An arginine stood out from a helix of the target, a DRBM domain-containing protein from Omphalotaceae, between a glutamate and a run of leucines and valines. This helix and the edge of a neighbouring β-sheet formed the site for a nanobody. Both the structures and the shifts in binding described here came from computation, not experiment.

Target sequence: MNPILPSPLISTISLSMDEFVHALNNLAQSRHLTVYYSDTHTGTQHAGVWLSIVYINGVEHGRGTGTSRKDAHAAAAKEALRVLELV

Starting nanobody: QVQLVESGGGVVQAGGSLRLSCAASGSTFRTQAMAWYRQAPGNVRRLVAAIRPTGGRANYEDSVRGRFTISRDNAENTVSLQMNSLKPEDTAIYYCNVLVPLRASRRADKSWGQGTQVTVSS

In silico complex, binder last:
Amino acid sequence: MNPILPSPLISTISLSMDEFVHALNNLAQSRHLTVYYSDTHTGTQHAGVWLSIVYINGVEHGRGTGTSRKDAHAAAAKEALRVLELV
Amino acid sequence: QVQLVESGGGVVQAGGSLRLSCAASGSTFRTQAMAWYRQAPGNVRRLVAAIRPTGGRANYEDSVRGRFTISRDNAENTVSLQMNSLKPEDTAIYYCNVLVPLRASRRADKSWGQGTQVTVSS
């Protein structure tokens, strides 16, 4: 039993929205990947949409939207983790 | 070093189809998850689709899900991208490469091929 080496079969669909950003950051630290988010807000003064794009080693791996920057970050991180889960 | 040669691009009208091919050399192809990426004018390279080393399971970015299919032929060391229902926003240079591994890889993005241009006209 090796609890500190998670199975490569661990799926991201069980993670909550708050956990996606933390999981991607932890993966990046342990794998020496560079992670960068580009955040933009569009729309009216009191209504609008945040767009976040996450780049891993300079390549876009996900994007997401939300009514807050935090939610947009989580959506972008979720997409990146879903694709990276294959390895 | 894995050498990668993309082909199959061209000009097509919206709603059309193209099949891209990637010839990979190197004895470790079968042990690596592979991916297609694309770079539209004025943008950075973006992950489009990825496939496990043994084939079968694949993942796609949301904008191409249901329209694109990634596949691999480990006997021929090739990865393919079938692109259906093409839209003008699919216009880009398409590249294949290894997927960024869960383990650290400081050299993975240094081995890009020339890519293959896909242009979708309306």
């Amino acid at each position: 039993m090796n609890p500190i080496l998670p199975s490569p079969l661990i799926s991201t669909i069980s993670l909550s929205m708050d956990e996606f950003v933390h999981a991607l950051n932890n993966l990046a630290q342990s794998r020496h990947l560079t992670v960068y988010y580009s955040d933009t807000h569009t729309g009216t003064q009191h209504a609008g949409v945040w767009l976040s794009i996450v780049y891993i080693n300079g390549v876009e791996h996900g994007r997401g939207t939300g009514t807050s920057r935090k939610d947009a970050h989580a959506a972008a991180a979720k997409e990146a983790l879903r694709v990276l889960e294959l390895v | 070093q894995v050498q990668l040669v993309e082909s199959g691009g061209g000009v097509v009208q919206a709603g059309g189809s193209l099949r891209l091919s990637c010839a990979a050399s190197g004895s470790t192809f079968r042990t690596q998850a592979m991916a297609w990426y694309r770079q539209a004018p004025g943008n950075v390279r973006r992950l489009v689709a990825a496939i496990r080393p043994t084939g079968g399971r694949a993942n796609y970015e949301d904008s191409v899900r249901g329209r694109f299919t990634i596949s691999r032929d480990n006997a021929e060391n090739t990865v393919s991208l079938q692109m259906n229902s093409l839209k003008p926003e699919d216009t880009a240079i398409y590249y294949c490469n290894v997927l960024v591994p869960l383990r650290a890889s400081r050299r993975a993005d240094k081995s890009w091929g020339q890519g293959t241009q896909v242009t979708v006209s309306s």

Residues were numbered sequentially along each chain, without an antibody numbering scheme. At the outset, the nanobody's framework residues R45 and L47 made backbone hydrogen bonds with target E60. CDR2 lay against the helix at target R82, V83 and L86, while CDR3 reached target L33, H61, L84 and V87. Each step altered the parent sequence, meaning the best nanobody up to that point.

## Step 1: L99N

With L99N in CDR3, predicted affinity decreased. The leucine had rested against V87, the target's last residue, and the asparagine variant could not be placed reliably. A polar amide was probably a poor substitute for hydrocarbon beside a valine.

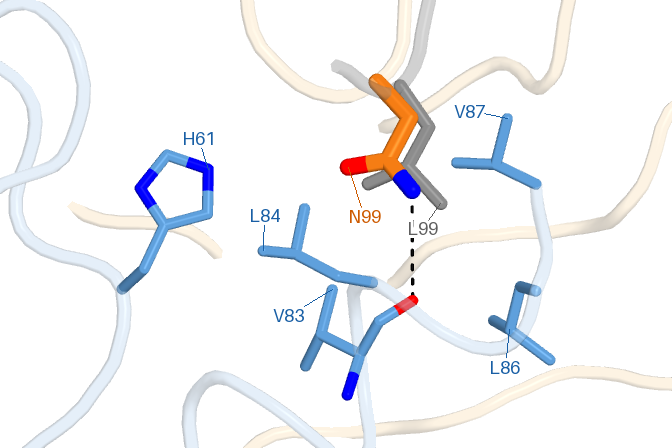
L99N near target V83, L84 and V87, with the old side chain gray, the new one orange and target residues blue, as in the other close-ups. Each close-up shows one of several predicted models, with close polar atoms joined by dashes; the text follows the consensus of the predictions, so the two can differ.

## Step 2: A50V

A50V in CDR2 came out far behind in the prediction. The alanine had only grazed target V83 and L86, and valine left the binding orientation uncertain. Although the neighbours were hydrophobic, there may have been no room for a branched side chain.

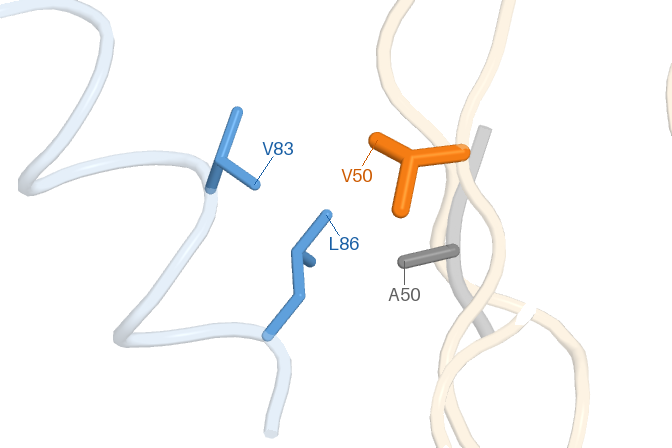
A50V beside target V83 and L86.

## Step 3: R106N

Predicted affinity decreased with R106N. This CDR3 arginine had held no lasting contact with the target, yet no dependable model of the complex emerged without it. The contacts did not explain the loss.

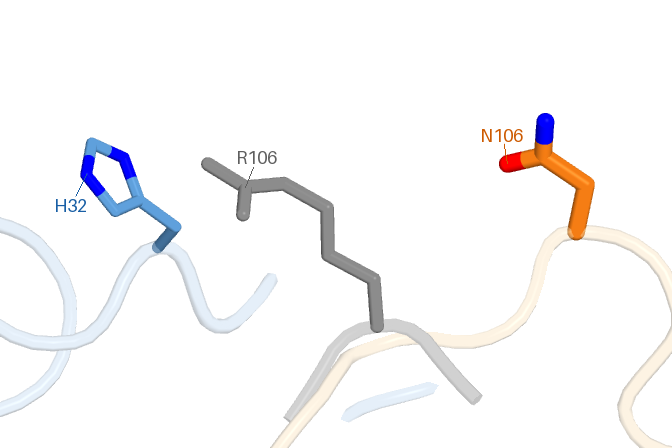
R106N near target H32, with the variant laid onto the parent's pose.

## Step 4: A104Q

The CDR3 change A104Q fell behind the parent sequence in the prediction. Alanine had just brushed target H32, and the glutamine variant had no well-defined placement. A longer, flexible side chain may have suited the loop poorly, though so faint a contact offered little evidence.

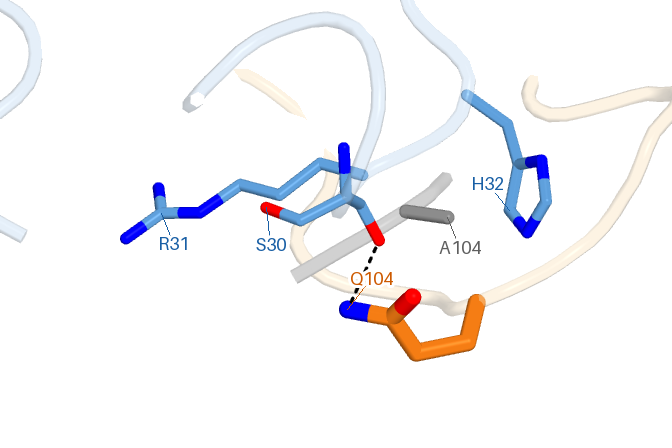
A104Q beside target S30, R31 and H32.

## Step 5: L99N and L102I

Together, L99N and L102I lowered predicted affinity. In CDR3, L99 had leaned on target V87, whereas L102 had scarcely reached target R31. The variant's position was again uncertain. L99N had been unfavorable alone and could have accounted for the result, leaving the effect of isoleucine unknown.

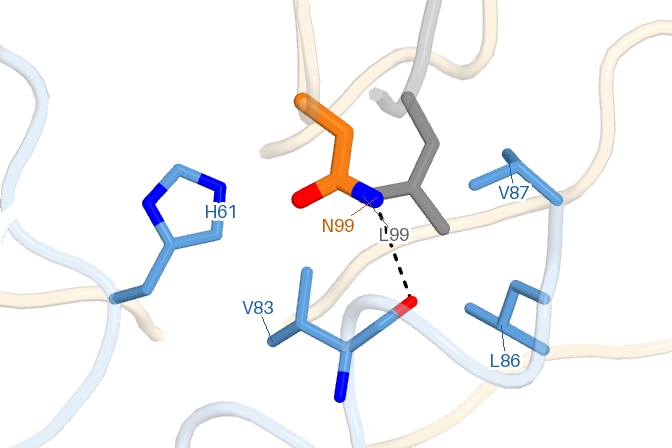
L99N among target H61, V83, L86 and V87.

## Step 6: R57F

R57F in CDR2 brought a large decrease in predicted affinity. The arginine had lain against target L86, and phenylalanine gave no trustworthy arrangement of the complex. An aromatic ring can pack well on leucine, but here its rigid bulk may have been harder to accommodate than a flexible chain.

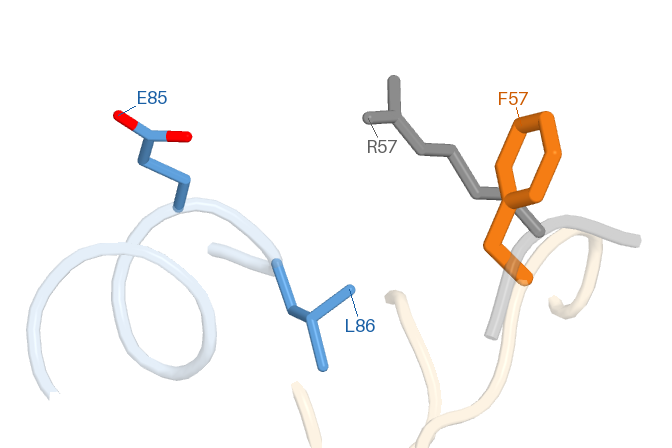
R57F next to target E85 and L86.

## Step 7: N59D

N59D in CDR2 came out ahead in the prediction. Asparagine had formed a hydrogen bond to the backbone of target R82 and touched R82, V83 and L86. Aspartate stayed against R82 and formed a salt bridge with it, so the likely benefit was a complementary charge on a side chain of nearly the same size.

The nanobody also shifted. Its Y37 gained a hydrogen bond to the backbone of target E60, and the backbones of its R45 and L99 bonded to target R63 and H61, respectively. The backbone bond from R45 to target E60 was lost, as was the packing of nanobody V44 on target Y55 and of nanobody R46 on target E60. N59D was carried forward.

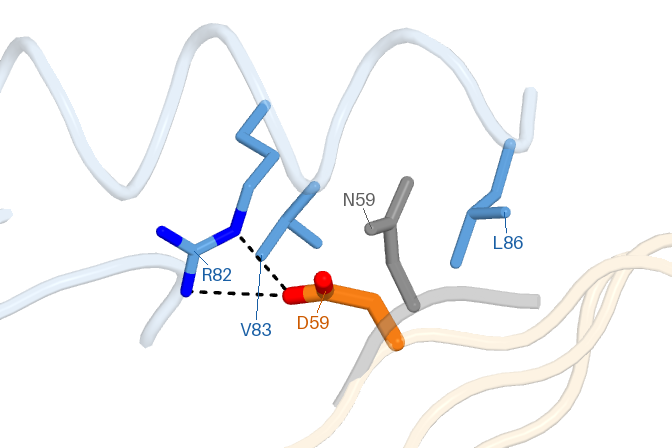
N59D with target R82, V83 and L86.

## Step 8: R52L

Predicted affinity dropped sharply with R52L. This CDR2 arginine had been in contact with target L86, and the leucine variant found no convincing orientation. Hydrophobicity alone was apparently insufficient, and arginine's reach or charge may have mattered.

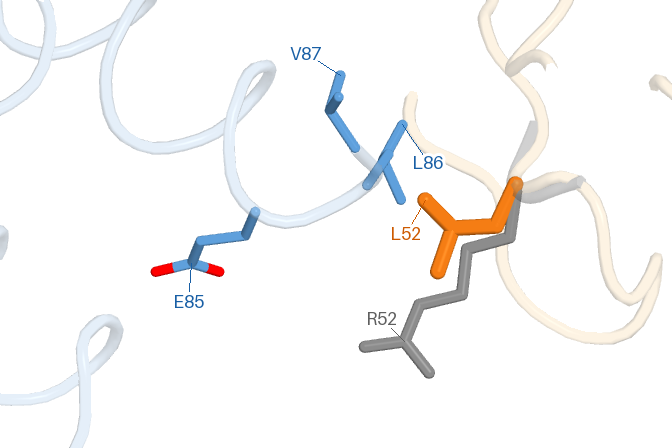
R52L near target E85, L86 and V87, with the variant superimposed on the parent's pose.

## Step 9: A50L

A50L finished far behind in the prediction. The CDR2 alanine had made only glancing contact with target L86, and with leucine the complex was poorly defined. As with valine, the result suggested that extra bulk kept the nanobody from sitting close to the helix.

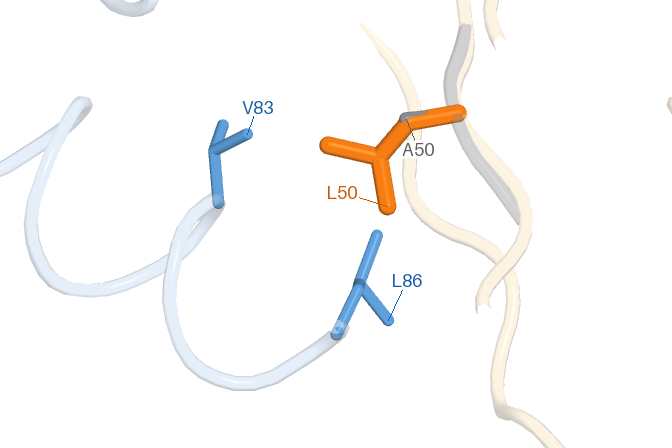
A50L by target V83 and L86, with the variant laid onto the parent's pose.

## Step 10: R57Y and V98E

The pair R57Y and V98E greatly decreased predicted affinity. Nanobody R57 had by now formed a salt bridge with target E85 besides resting on L86, while V98 in CDR3 had lightly touched target V59. The variant could not be positioned reliably. Either another ring at position 57 or a new charge near a valine could have been responsible.

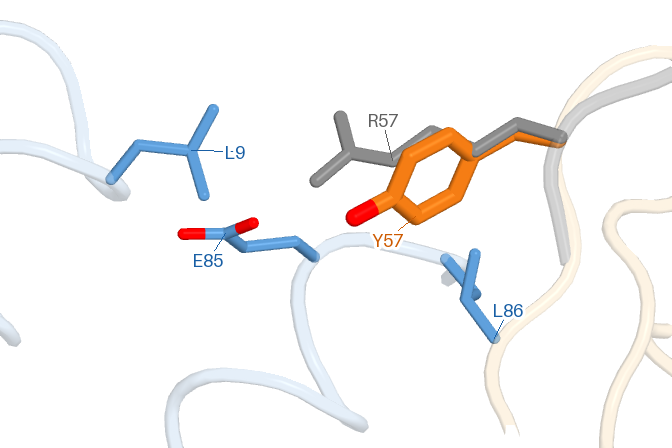
R57Y near target L9, E85 and L86, with the variant overlaid on the parent's pose.

## Step 11: A50P and R57G

A50P with R57G, both in CDR2, came out far behind in the prediction, with no clear binding orientation. Glycine removed the side chain that had met target E85 and L86, and proline replaced the alanine that had grazed L86. Proline restricts a backbone and glycine loosens it, so either might have disturbed CDR2.

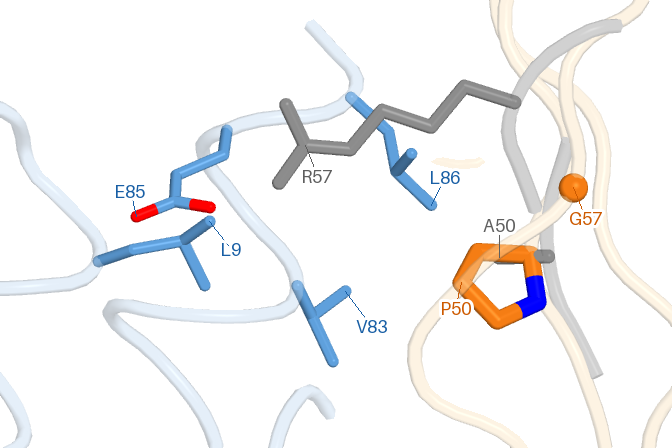
R57G and A50P near target L9, V83, E85 and L86, with the variant laid onto the parent's pose.

## Step 12: R57A and A104P

Predicted affinity increased with R57A and A104P. Alanine at CDR2 position 57 gave up the salt bridge to target E85 and kept only a light touch on L86. In CDR3, proline just reached target N57, where alanine had lacked a stable contact.

The nanobody moved again. Its Y37 packed against and hydrogen-bonded to target H61, and its V44 returned to target Y55, while the hydrogen bonds gained in step 7 disappeared. Proline may have steadied CDR3, but neither change was tried alone, so the credit belonged to the pair. Both entered the parent sequence, showing that the E85 salt bridge was dispensable in this combination.

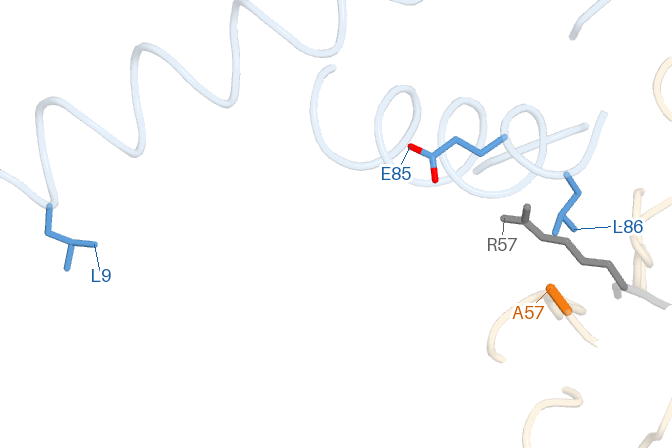
R57A beside target L9, E85 and L86.

## Step 13: V100P

The prediction put V100P in CDR3 ahead. Valine had packed against target L33 and L84, and proline kept those partners while adding V87. Nanobody A33 also regained target V87, P101 met target V59, and the backbone of Y60 recovered a hydrogen bond to target R82, although Y37 lost its hold on target H61.

The ring plausibly supplied a compact nonpolar surface while stiffening the loop next to P101. V100P was kept.

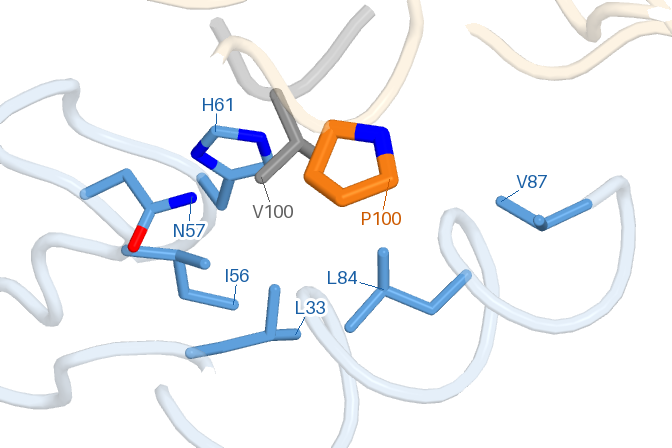
V100P among target L33, I56, N57, H61, L84 and V87.

## Step 14: A50D

A large decrease in predicted affinity followed A50D. The CDR2 alanine had sat at the margin of target V83 and L86, and the aspartate variant had no reliable placement. Burying a charge there would be costly, but the losses with valine and leucine pointed to size as the shared problem.

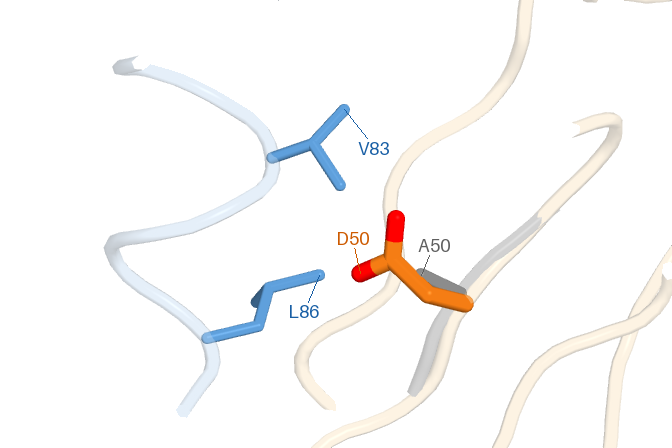
A50D beside target V83 and L86, with the variant superimposed on the parent's pose.

## Step 15: L102F

L102F left predicted affinity essentially unchanged. Leucine and phenylalanine both merely skimmed target N57, suggesting that this CDR3 position had room for a ring but little for it to engage. The parent sequence kept its leucine.

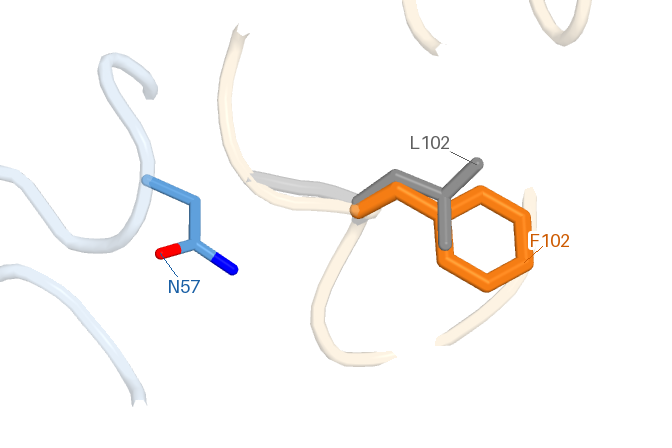
L102F near target N57.

## Step 16: P101F

With P101F in CDR3, the nanobody came out far behind in the prediction. Proline had packed on target V59 and H61, and its backbone had hydrogen-bonded to target N57. Phenylalanine only rested against N57.

Nearby, nanobody L99 lost target V87, P100 lost target L84 and R103 lost target N57, although Y37 renewed its packing and hydrogen bond with target H61. These scattered losses suggested that P101 had shaped the loop for its neighbours.

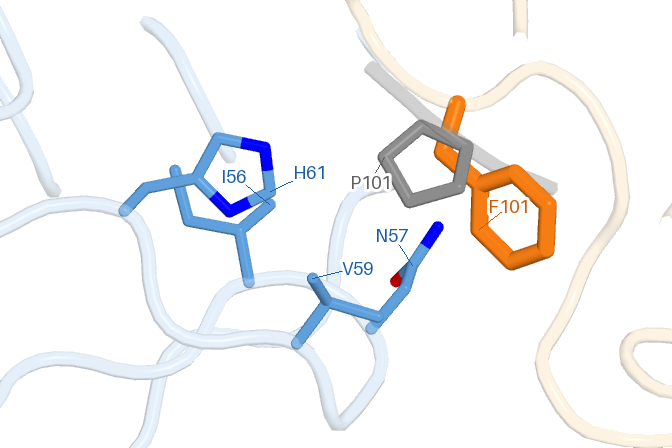
P101F with target I56, N57, V59 and H61.

## Step 17: R103D

R103D in CDR3 decreased predicted affinity by a wide margin. Arginine had lain against target N57, whereas the shorter, oppositely charged aspartate kept no lasting contact.

The nanobody shifted, separating its A33, Y37 and V44 from target V87, V59 and Y55, respectively. Its V44 moved to target L51 and R63, and its R46 formed a salt bridge with target E79, but these gains evidently did not compensate. Whether length or charge mattered more at position 103 remained open.

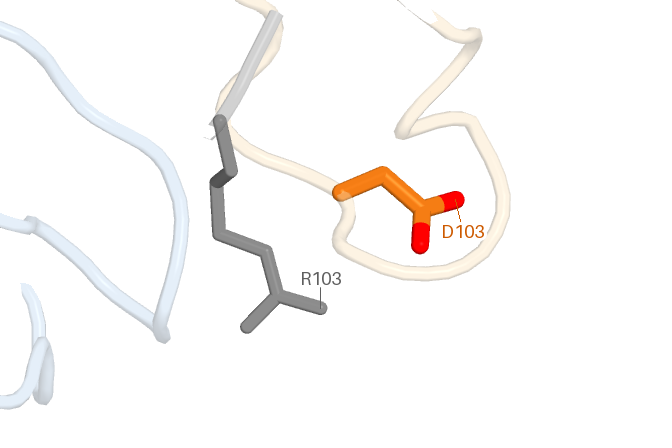
R103D, with the parent laid onto the new pose and no target residue close enough to be drawn.

## Step 18: P53V and D59P

P53V and D59P, both in CDR2, together fell far behind in the prediction. Position 53 lost its faint contact with target L86. Proline at position 59 touched target R82 and L86, but gave up V83 and the salt bridge to R82.

The nanobody shifted and lost the same A33, Y37 and V44 contacts as in step 17. Its V44 met target L51, and its R46 bonded to target E79 and the backbone of R63. Losing the aspartate was a plausible cause, though moving a proline could also have reshaped CDR2.

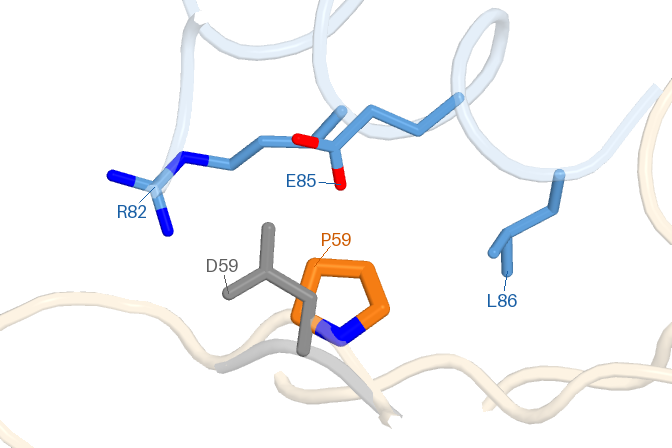
D59P near target R82, E85 and L86, with the parent laid onto the new pose.

## What the target favored

The best design was the product of step 13, carrying R57A, N59D, V100P and A104P. It came out far ahead of the starting nanobody in the prediction, and its interface was modelled with confidence.

Final nanobody: QVQLVESGGGVVQAGGSLRLSCAASGSTFRTQAMAWYRQAPGNVRRLVAAIRPTGGAADYEDSVRGRFTISRDNAENTVSLQMNSLKPEDTAIYYCNVLPPLRPSRRADKSWGQGTQVTVSS

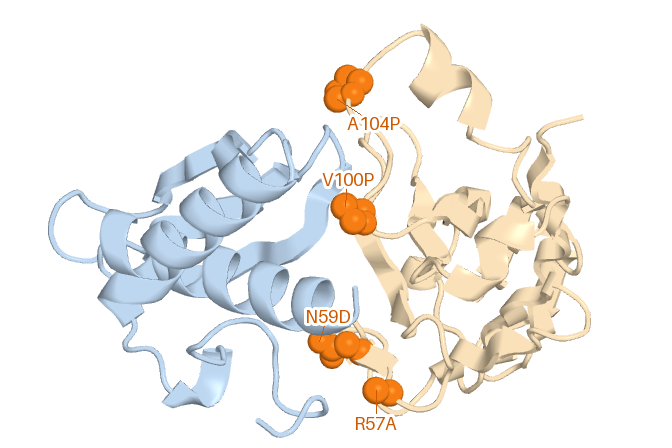
The final complex, with the target pale blue, the nanobody pale orange and the side chains that differ from the start as orange spheres.

Along the helix, the predictions favored aspartate at nanobody position 59 to pair with target R82, and arginine over leucine at position 52. In CDR3, they favored nonpolar L99 and P100 against the patch formed by target L33, V83, L84 and V87. Beside these, P101 covered target V59 and H61, and the long side chain of R103 reached target N57. Alanine at position 57 and proline at 104 were supported only as a pair, while position 102 accepted leucine or phenylalanine.

The framework supplied the rest of the grip, though no step tested these contacts directly. Nanobody R45 and L47 paired through their backbones with target E60, R46 formed a salt bridge with the same glutamate, and Y37 and V44 covered target V59 and Y55.

The predictions disfavored every replacement tried for nanobody A50, phenylalanine at 57 or 101, aspartate at 103, glutamine at 104, and asparagine at 99 or 106. Overall, they favored a matching charge at the target's R82 and compact, proline-rich packing on its hydrophobic patch, with no added bulk where CDR2 approached the helix.